Student: The target is a DUF5615 domain-containing protein from Chromatiales.

Target sequence: MKVLCDVHMPYRLVNQRRERGVDATHVNRILDGSETKDSEVAAFADANAMVLISKDRDFRDSHFLSGTPARLLRVTLGNLSNTALLALFEEHWDALACALAESPRYVELDSGGVIVFETTAHRTSW

Starting minibinder: QEEELTEEQKRELRVFKKMIENYKVVGGREEKLRFFAEIERSFRSFPRTKEERRLARRIKRFLQ

Here is the predicted structure of the unmutated complex.
């Protein structure tokens, strides 16, 4: 599974996931780095079959309104330390990876765990 | 009298409608309640409107 962490995600998270064998990239390493527009970040993730990992509500909005990024993990924790964030990713990664293996997919991670949103089969282009 | 929603609030209502119309929350009752709590926290910043109240009622029925 390939993941793209947006500008607000810590490098420590990218490094942690790489140590676990995940193909993880930080947005600072692509395109215009931290200056890359949100639409360009989402398009890059989709073109490269990446899951976008972000805290940003705007990516949630574009996923539901426009279908981009097609696979989005949203971290809904506002004031969490990097250490606590890494611990949540360690605890929940197997569930996150399983849920995000399919597209389109929206998943939230909060202190209570993982919330998975699946499209209804009769409402997708089958 | 209803207060008028901002453009950002109107966008958020469209997002929530799409979430409940075209998606399902996978999991048990606890996962669904956490999702509802997130939406309710978002609604606390909204003016009290008929549209907000209608959406909240739909979400509660959806969770049943």
């Amino acid at each position: 599974m390939k993941v793209l962490c947006d500008v607000h995600m810590p490098y420590r998270l990218v490094n942690q996931r790489r140590e676990r064998g995940v193909d993880a990239t930080h947005v600072n390493r692509i395109l215009d780095g931290s200056e890359t527009k949100d639409s360009e970040v989402a398009a890059f993730a989709d073109a490269n079959a990446m899951v976008l990992i972000s805290k940003d509500r705007d990516f949630r909005d574009s996923h539901f309104l426009s279908g981009t990024p097609a696979r989005l993990l949203r971290v809904t924790l506002g004031n969490l330390s990097n250490t606590a964030l890494l611990a949540l990713f360690e605890e929940h990664w197997d569930a996150l990876a399983c849920a995000l293996a399919e597209s389109p997919r929206y998943v939230e991670l909060d202190s209570g765990g993982v919330i998975v949103f699946e499209t209804t089969a009769h409402r997708t282009s089958w | 009298q209803e207060e008028e929603l901002t453009e950002e609030q109107k966008r958020e209502l469209r997002v929530f409608k799409k979430m409940i119309e075209n998606y399902k929350v996978v999991g048990g009752r606890e996962e669904k309640l956490r999702f509802f709590a997130e939406i309710e926290r978002s609604f606390r910043s909204f003016p009290r409107t008929k549209e907000e109240r209608r959406l909240a009622r739909r979400i509660k029925r959806f969770l049943q």

All structures and binding outcomes here are computed predictions, not measurements.

The first step is R11S/K18Q/F35M, at binder residues resting on target L65, F64 and F117, respectively. Does it weaken or strengthen predicted binding?

Tutor: It weakens it, and the variant has no reliable placement. Lost hydrophobic packing is a plausible cause, but no single substitution can be blamed. The starting design remains the parent sequence.

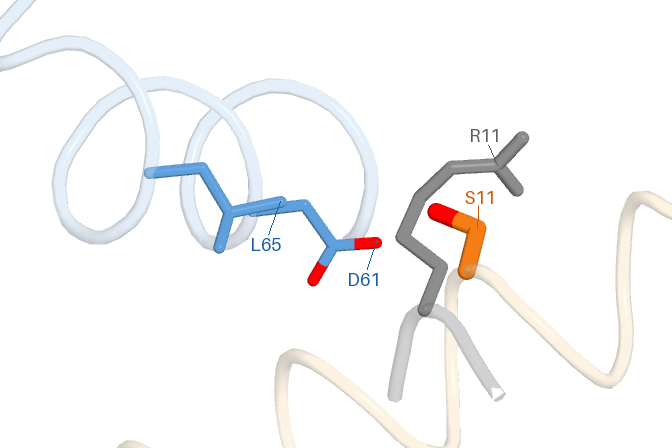
R11S is overlaid on the earlier pose near target D61 and L65, with the old side chain gray, the new one orange and target residues blue. Each close-up shows one of several predicted models, with close polar atoms joined by dashes; the text counts only contacts that most of the models share.

Student: Binder V15 sits against target D61, F64 and L65, and binder F35 against target F117. Give me a call on V15H/F35W: keep, cut, or indifferent?

Tutor: Cut; predicted binding worsens. The pose is uncertain. Polar histidine may suit valine's largely greasy site poorly, though the bulkier tryptophan could also contribute.

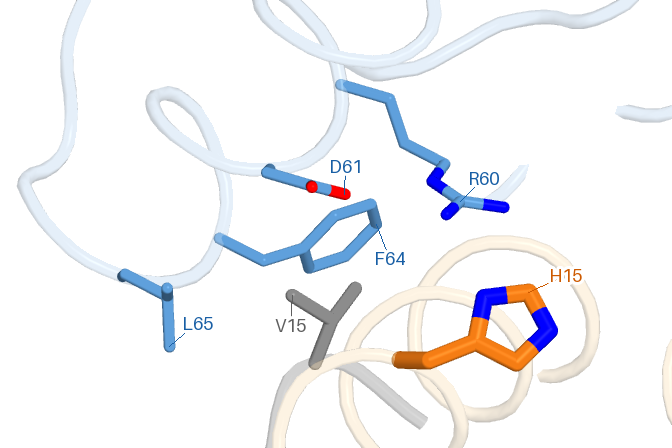
V15H is overlaid on the earlier pose near target R60, D61, F64 and L65.

Student: Binder E12, in the first helix, forms salt bridges with target R57 and R60. Does E12Q reduce binding?

Tutor: No, it increases predicted binding and joins the parent sequence. Glutamine hydrogen-bonds to target R60 and D61. A neutral amide probably suits this patch of mixed charges better than an acid does.

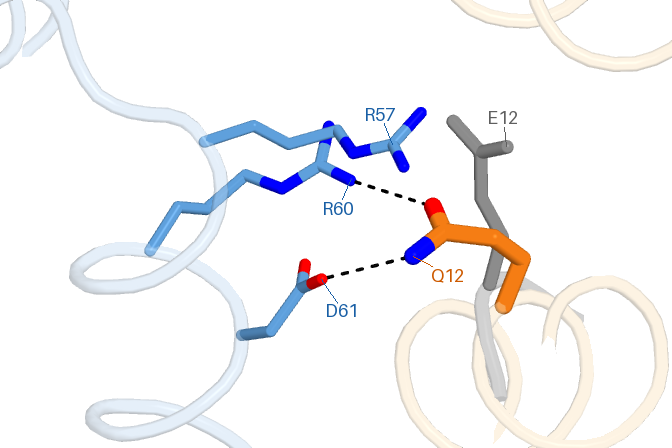
E12Q is shown with target R57, R60 and D61.

Student: F35E replaces the second helix's ring on target F117. Pick the word for its binding: stronger or weaker?

Tutor: Neither; it is predicted to be about equal, so F35 stays. The glutamate finds no lasting partner and the binder shifts. Its R34 and E38 lose salt bridges, while its R29 pairs with target D110 and its L63 backbone bonds to target R60, perhaps compensating.

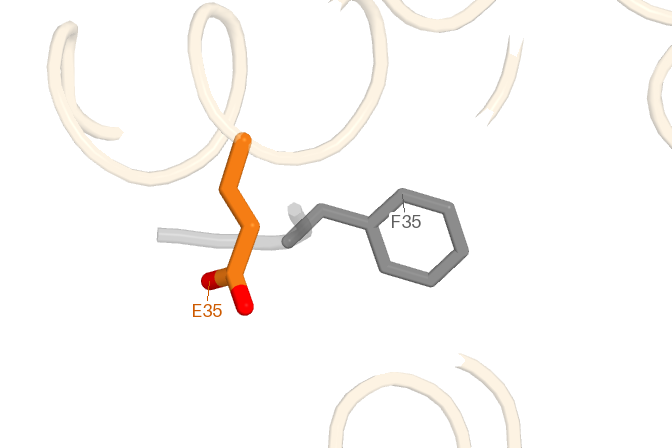
F35E is shown with the old binder overlaid on the new pose.

Student: Binder K18 only grazes target F64 and L65. Does K18L weaken or strengthen binding?

Tutor: It weakens predicted binding and is dropped. No dependable pose emerges, and such light original contacts don't explain the loss.

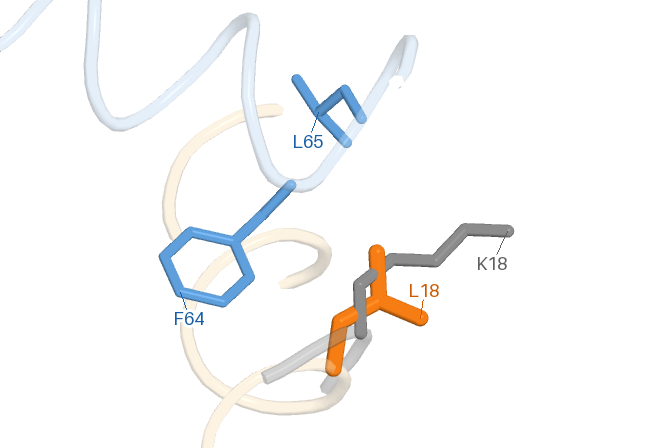
K18L is shown with target F64 and L65.

Student: Binder R34 forms a salt bridge with target D110 and leans on target I115. Is R34Q a keep, a cut, or indifferent?

Tutor: Cut; modelled binding worsens. Glutamine merely brushes target D110 and G112, probably lacking the reach and charge that arginine supplies.

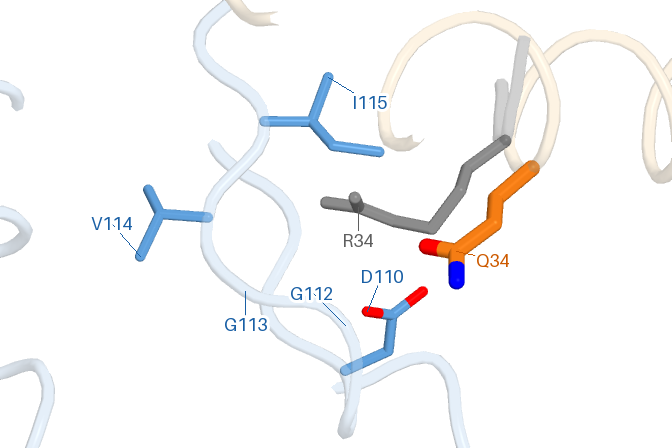
R34Q is shown with target D110, G112 and I115.

Student: Binder R11 pairs with target D58 and D61, and binder R34 with target D110. On the binder's strand, Y23 hydrogen-bonds to target H63 and nestles against target F64, F117, E118 and T119. Does R11H/Y23Q/R34F reduce binding?

Tutor: Yes, predicted binding falls sharply, so the parent sequence stands. The variant cannot be placed reliably. Losing the well-surrounded tyrosine ring and the salt bridges could all contribute.

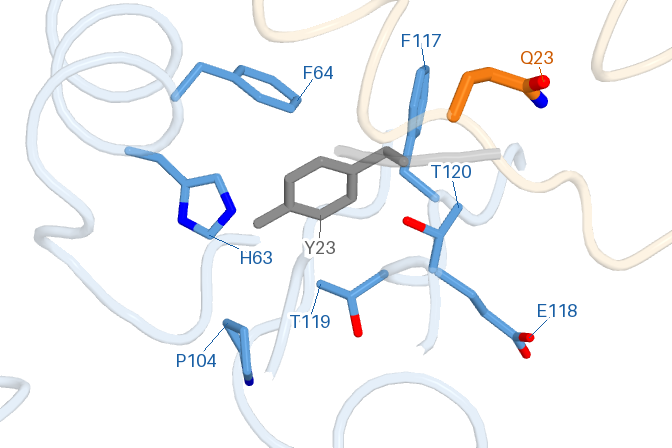
Y23Q is overlaid on the earlier pose near target H63, F64 and F117.

Student: E8Q/N22D/Y23W changes that tyrosine too. Binder E8 pairs with target R57 but lies near acidic target D61, and binder N22 shares a backbone hydrogen bond with target T120. Stronger or weaker?

Tutor: Far weaker in the prediction, and it is dropped. There is no trustworthy pose. Tryptophan may not fit tyrosine's site, but its effect cannot be separated from the other two.

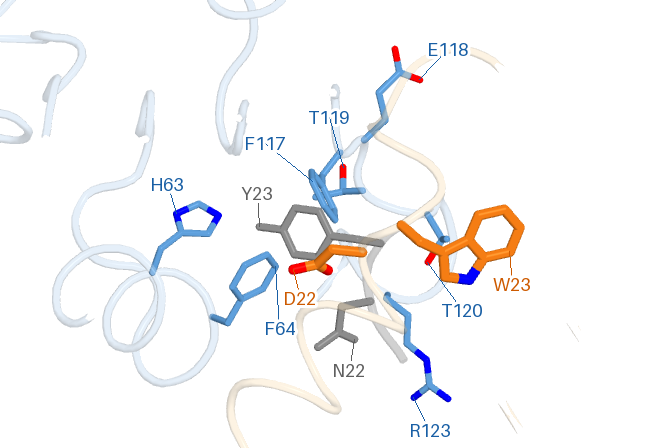
Y23W and N22D are overlaid on the earlier pose near target H63, F64, F117 and T120.

Student: Binder R11 bridges to target D58 and D61, binder E31 skims target V114 and I115, and binder L63, in the third helix, has no steady partner. Does R11H/E31Q/L63F weaken or strengthen binding?

Tutor: It strengthens predicted binding, and all three carry forward. The histidine hydrogen-bonds to target D61, and the glutamine to the backbone of target G112. Binder F63 and its neighbour F62 now both meet target F117. That aromatic cluster may help, though no substitution is tested alone.

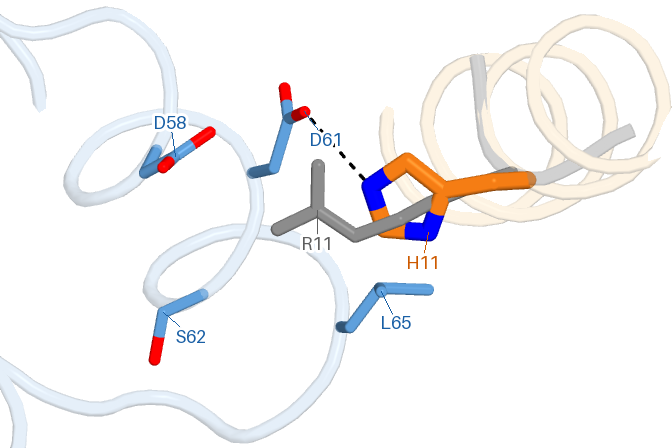
R11H is shown with target D58, D61, S62 and L65.

Student: Binder V26 pairs backbone to backbone with target V116. What's the call on V26K: keep, cut, or indifferent?

Tutor: Keep; computed binding improves. The backbone bond survives, and lysine lies along target E118 and forms a salt bridge with it. That likely reinforces the pairing of the two strands.

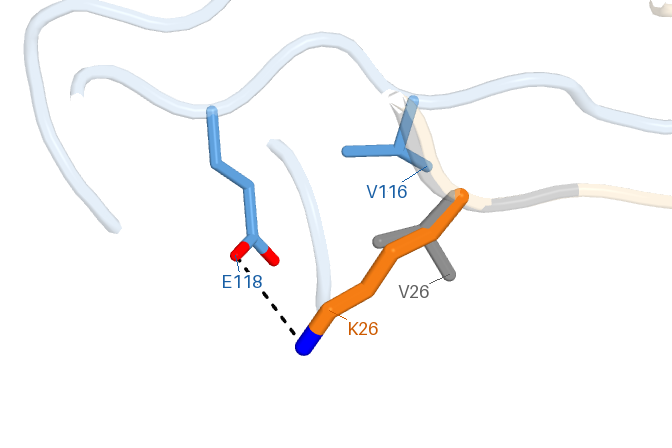
V26K is shown with target V116 and E118.

Student: Binder K24 meets target E118 through a backbone bond and packing. Binder F35 now touches target R60, E108 and F117, while binder F36 has no stable contact. Does K24G/F35I/F36W reduce binding?

Tutor: No, predicted binding holds, and the parent sequence is unchanged. Glycine keeps only the backbone bond, isoleucine fits against target E108, I115 and F117, and tryptophan finds no partner. Strand pairing uses main-chain atoms, which may be why glycine is tolerated.

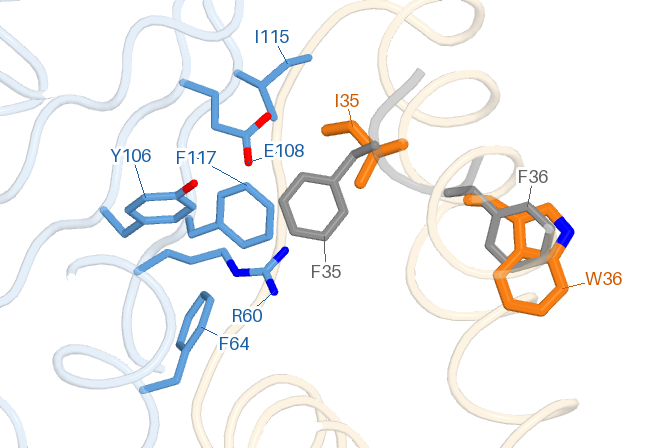
F35I and F36W are shown with target R60, E108, I115 and F117.

Student: Binder H11 hydrogen-bonds to target D61, and binder K24 lies on target E118. Binder E38 bridges to target R60 and R74, close to acidic target E108. Which word fits H11Y/K24N/E38Q: stronger or weaker?

Tutor: Neither; modelled binding is about equal, so none is adopted. Tyrosine rests on target D61 and L65, asparagine keeps the backbone bond, and glutamine hydrogen-bonds to target R74 and E108. Relief from charge repulsion may offset the lost salt bridges.

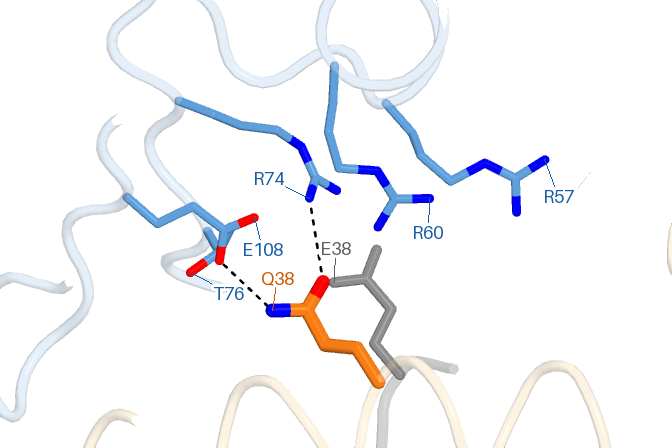
E38Q is shown with target R60, R74 and E108.

Student: Binder H11 still bonds to target D61, and binder F35 touches target R60, E108 and F117. Does H11R/F35I weaken or strengthen binding?

Tutor: It strengthens predicted binding, and both enter the parent sequence. The restored arginine forms a salt bridge with target D61 and reaches target L65, while isoleucine contacts target E108, I115 and F117. Either the charge pair or the branched side chain's fit could be responsible.

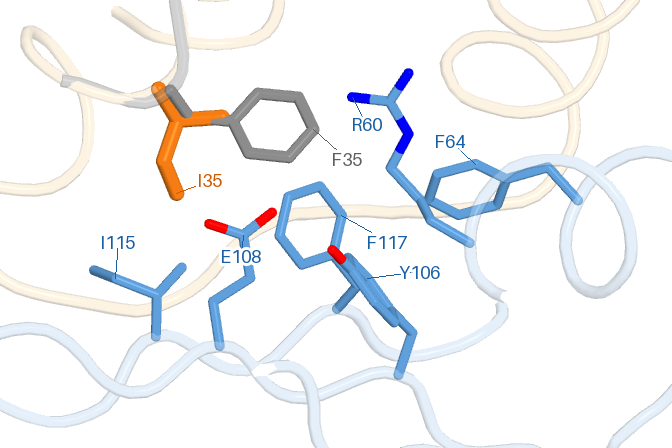
F35I is shown with target R60, E108, I115 and F117.

Student: Binder M19, in the first helix, lies against target F64 and F117. Give me a call on M19K: keep, cut, or indifferent?

Tutor: Cut; predicted binding worsens greatly, and no convincing pose remains. Lysine is similarly long and flexible, but burying its charge against two aromatic rings is probably costly.

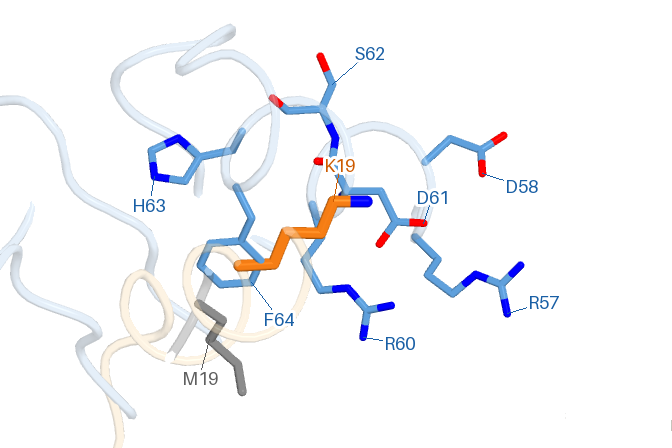
M19K is overlaid on the earlier pose near target R60, H63 and F64.

Student: Binder K26 has its backbone bond to target V116 and its salt bridge to target E118. Does K26F reduce binding?

Tutor: Yes, it reduces predicted binding severely, so lysine stays. Phenylalanine only skims target V114, I115 and V116, and binder Y23 loses its hold on target H63. Since uncharged valine supports the backbone bond here, the bulky ring probably disrupts strand pairing as well as removing the charge.

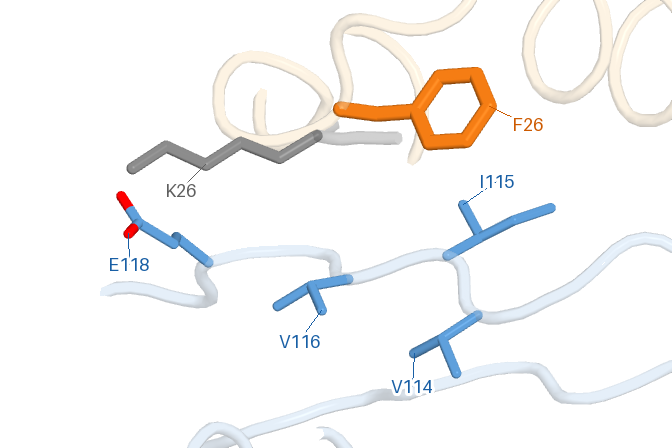
K26F is shown with target V114, I115, V116 and E118.

Student: Binder F16 rests against target R60. Is the F16E variant's binding stronger or weaker?

Tutor: Weaker, by prediction, so F16 stays. Despite its opposite charge, glutamate makes no lasting contact with that arginine. The ring likely provides a packing surface that an acid cannot replace.

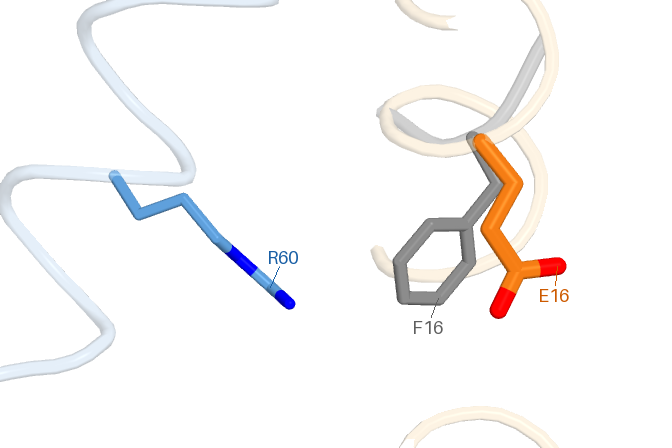
F16E is shown with target R60.

Student: Binder E8 no longer has a steady target contact in the parent sequence. Does E8A weaken or strengthen binding?

Tutor: Neither; predicted binding is steady, and E8 is retained. Alanine also finds no partner, which suggests this position now lies outside the working interface.

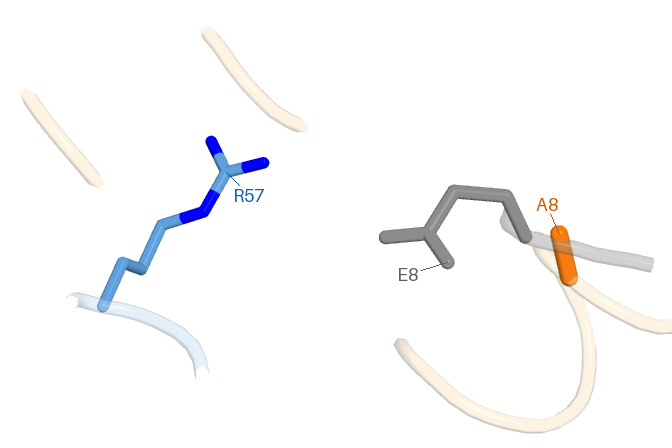
E8A is shown with target R57.

Student: Binder F62, in the third helix, touches target F117. Keep, cut, or indifferent on F62K?

Tutor: Cut; modelled binding is much worse. Lysine doesn't engage the target. Binder F16 also loses target R60 and binder Y23 loses target H63, although binder R34 gains a salt bridge with target E108. The ring may brace the wider interface.

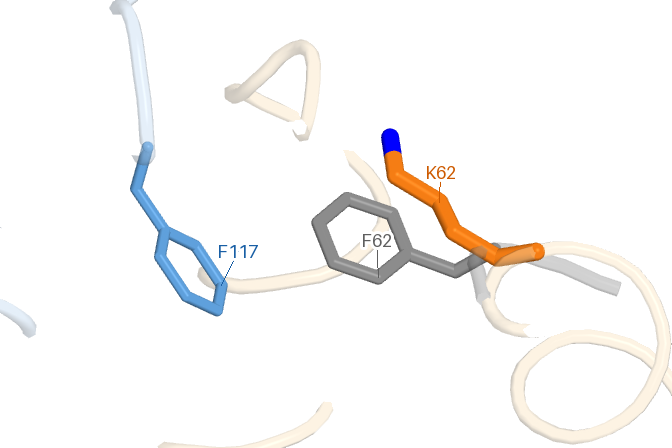
F62K is shown with target F117.

Student: Which design comes out best overall?

Tutor: The one carrying E12Q/V26K/E31Q/F35I/L63F, with position 11 back to arginine. Its predicted binding is far better than the start's, and its interface is modelled with confidence.

Final sequence: QEEELTEEQKRQLRVFKKMIENYKVKGGREQKLRIFAEIERSFRSFPRTKEERRLARRIKRFFQ

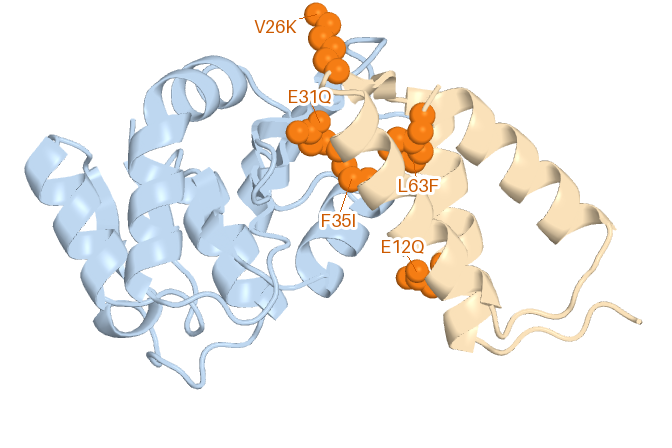
The final complex shows the target in pale blue and the binder in pale orange, with side chains that differ from the start as orange spheres.

Student: So what does this target want from a binder?

Tutor: The predictions favor hydrophobic cover for target F64, L65 and F117, supplied by binder V15, M19, Y23, V25, I35, F62 and F63, with the tyrosine also hydrogen-bonding to target H63. They also favor backbone pairing of binder positions 22, 24 and 26 with target T120, E118 and V116, with lysine at 26 adding a salt bridge to target E118.

Around that core, they favor glutamine at binder position 12 near target D61, a ring at 16 against target R60, and arginine at 34 for target D110. Binder R11, Q31, I35 and F63 belong to the best design, but their support comes only from combined steps. Binder positions 8, 24, 35 and 38 appear more forgiving.

The predictions argue against lysine at binder positions 19 or 62, phenylalanine at 26, glutamate at 16 and leucine at 18. Replacing binder Y23 also looks risky, though it is only tested alongside other substitutions.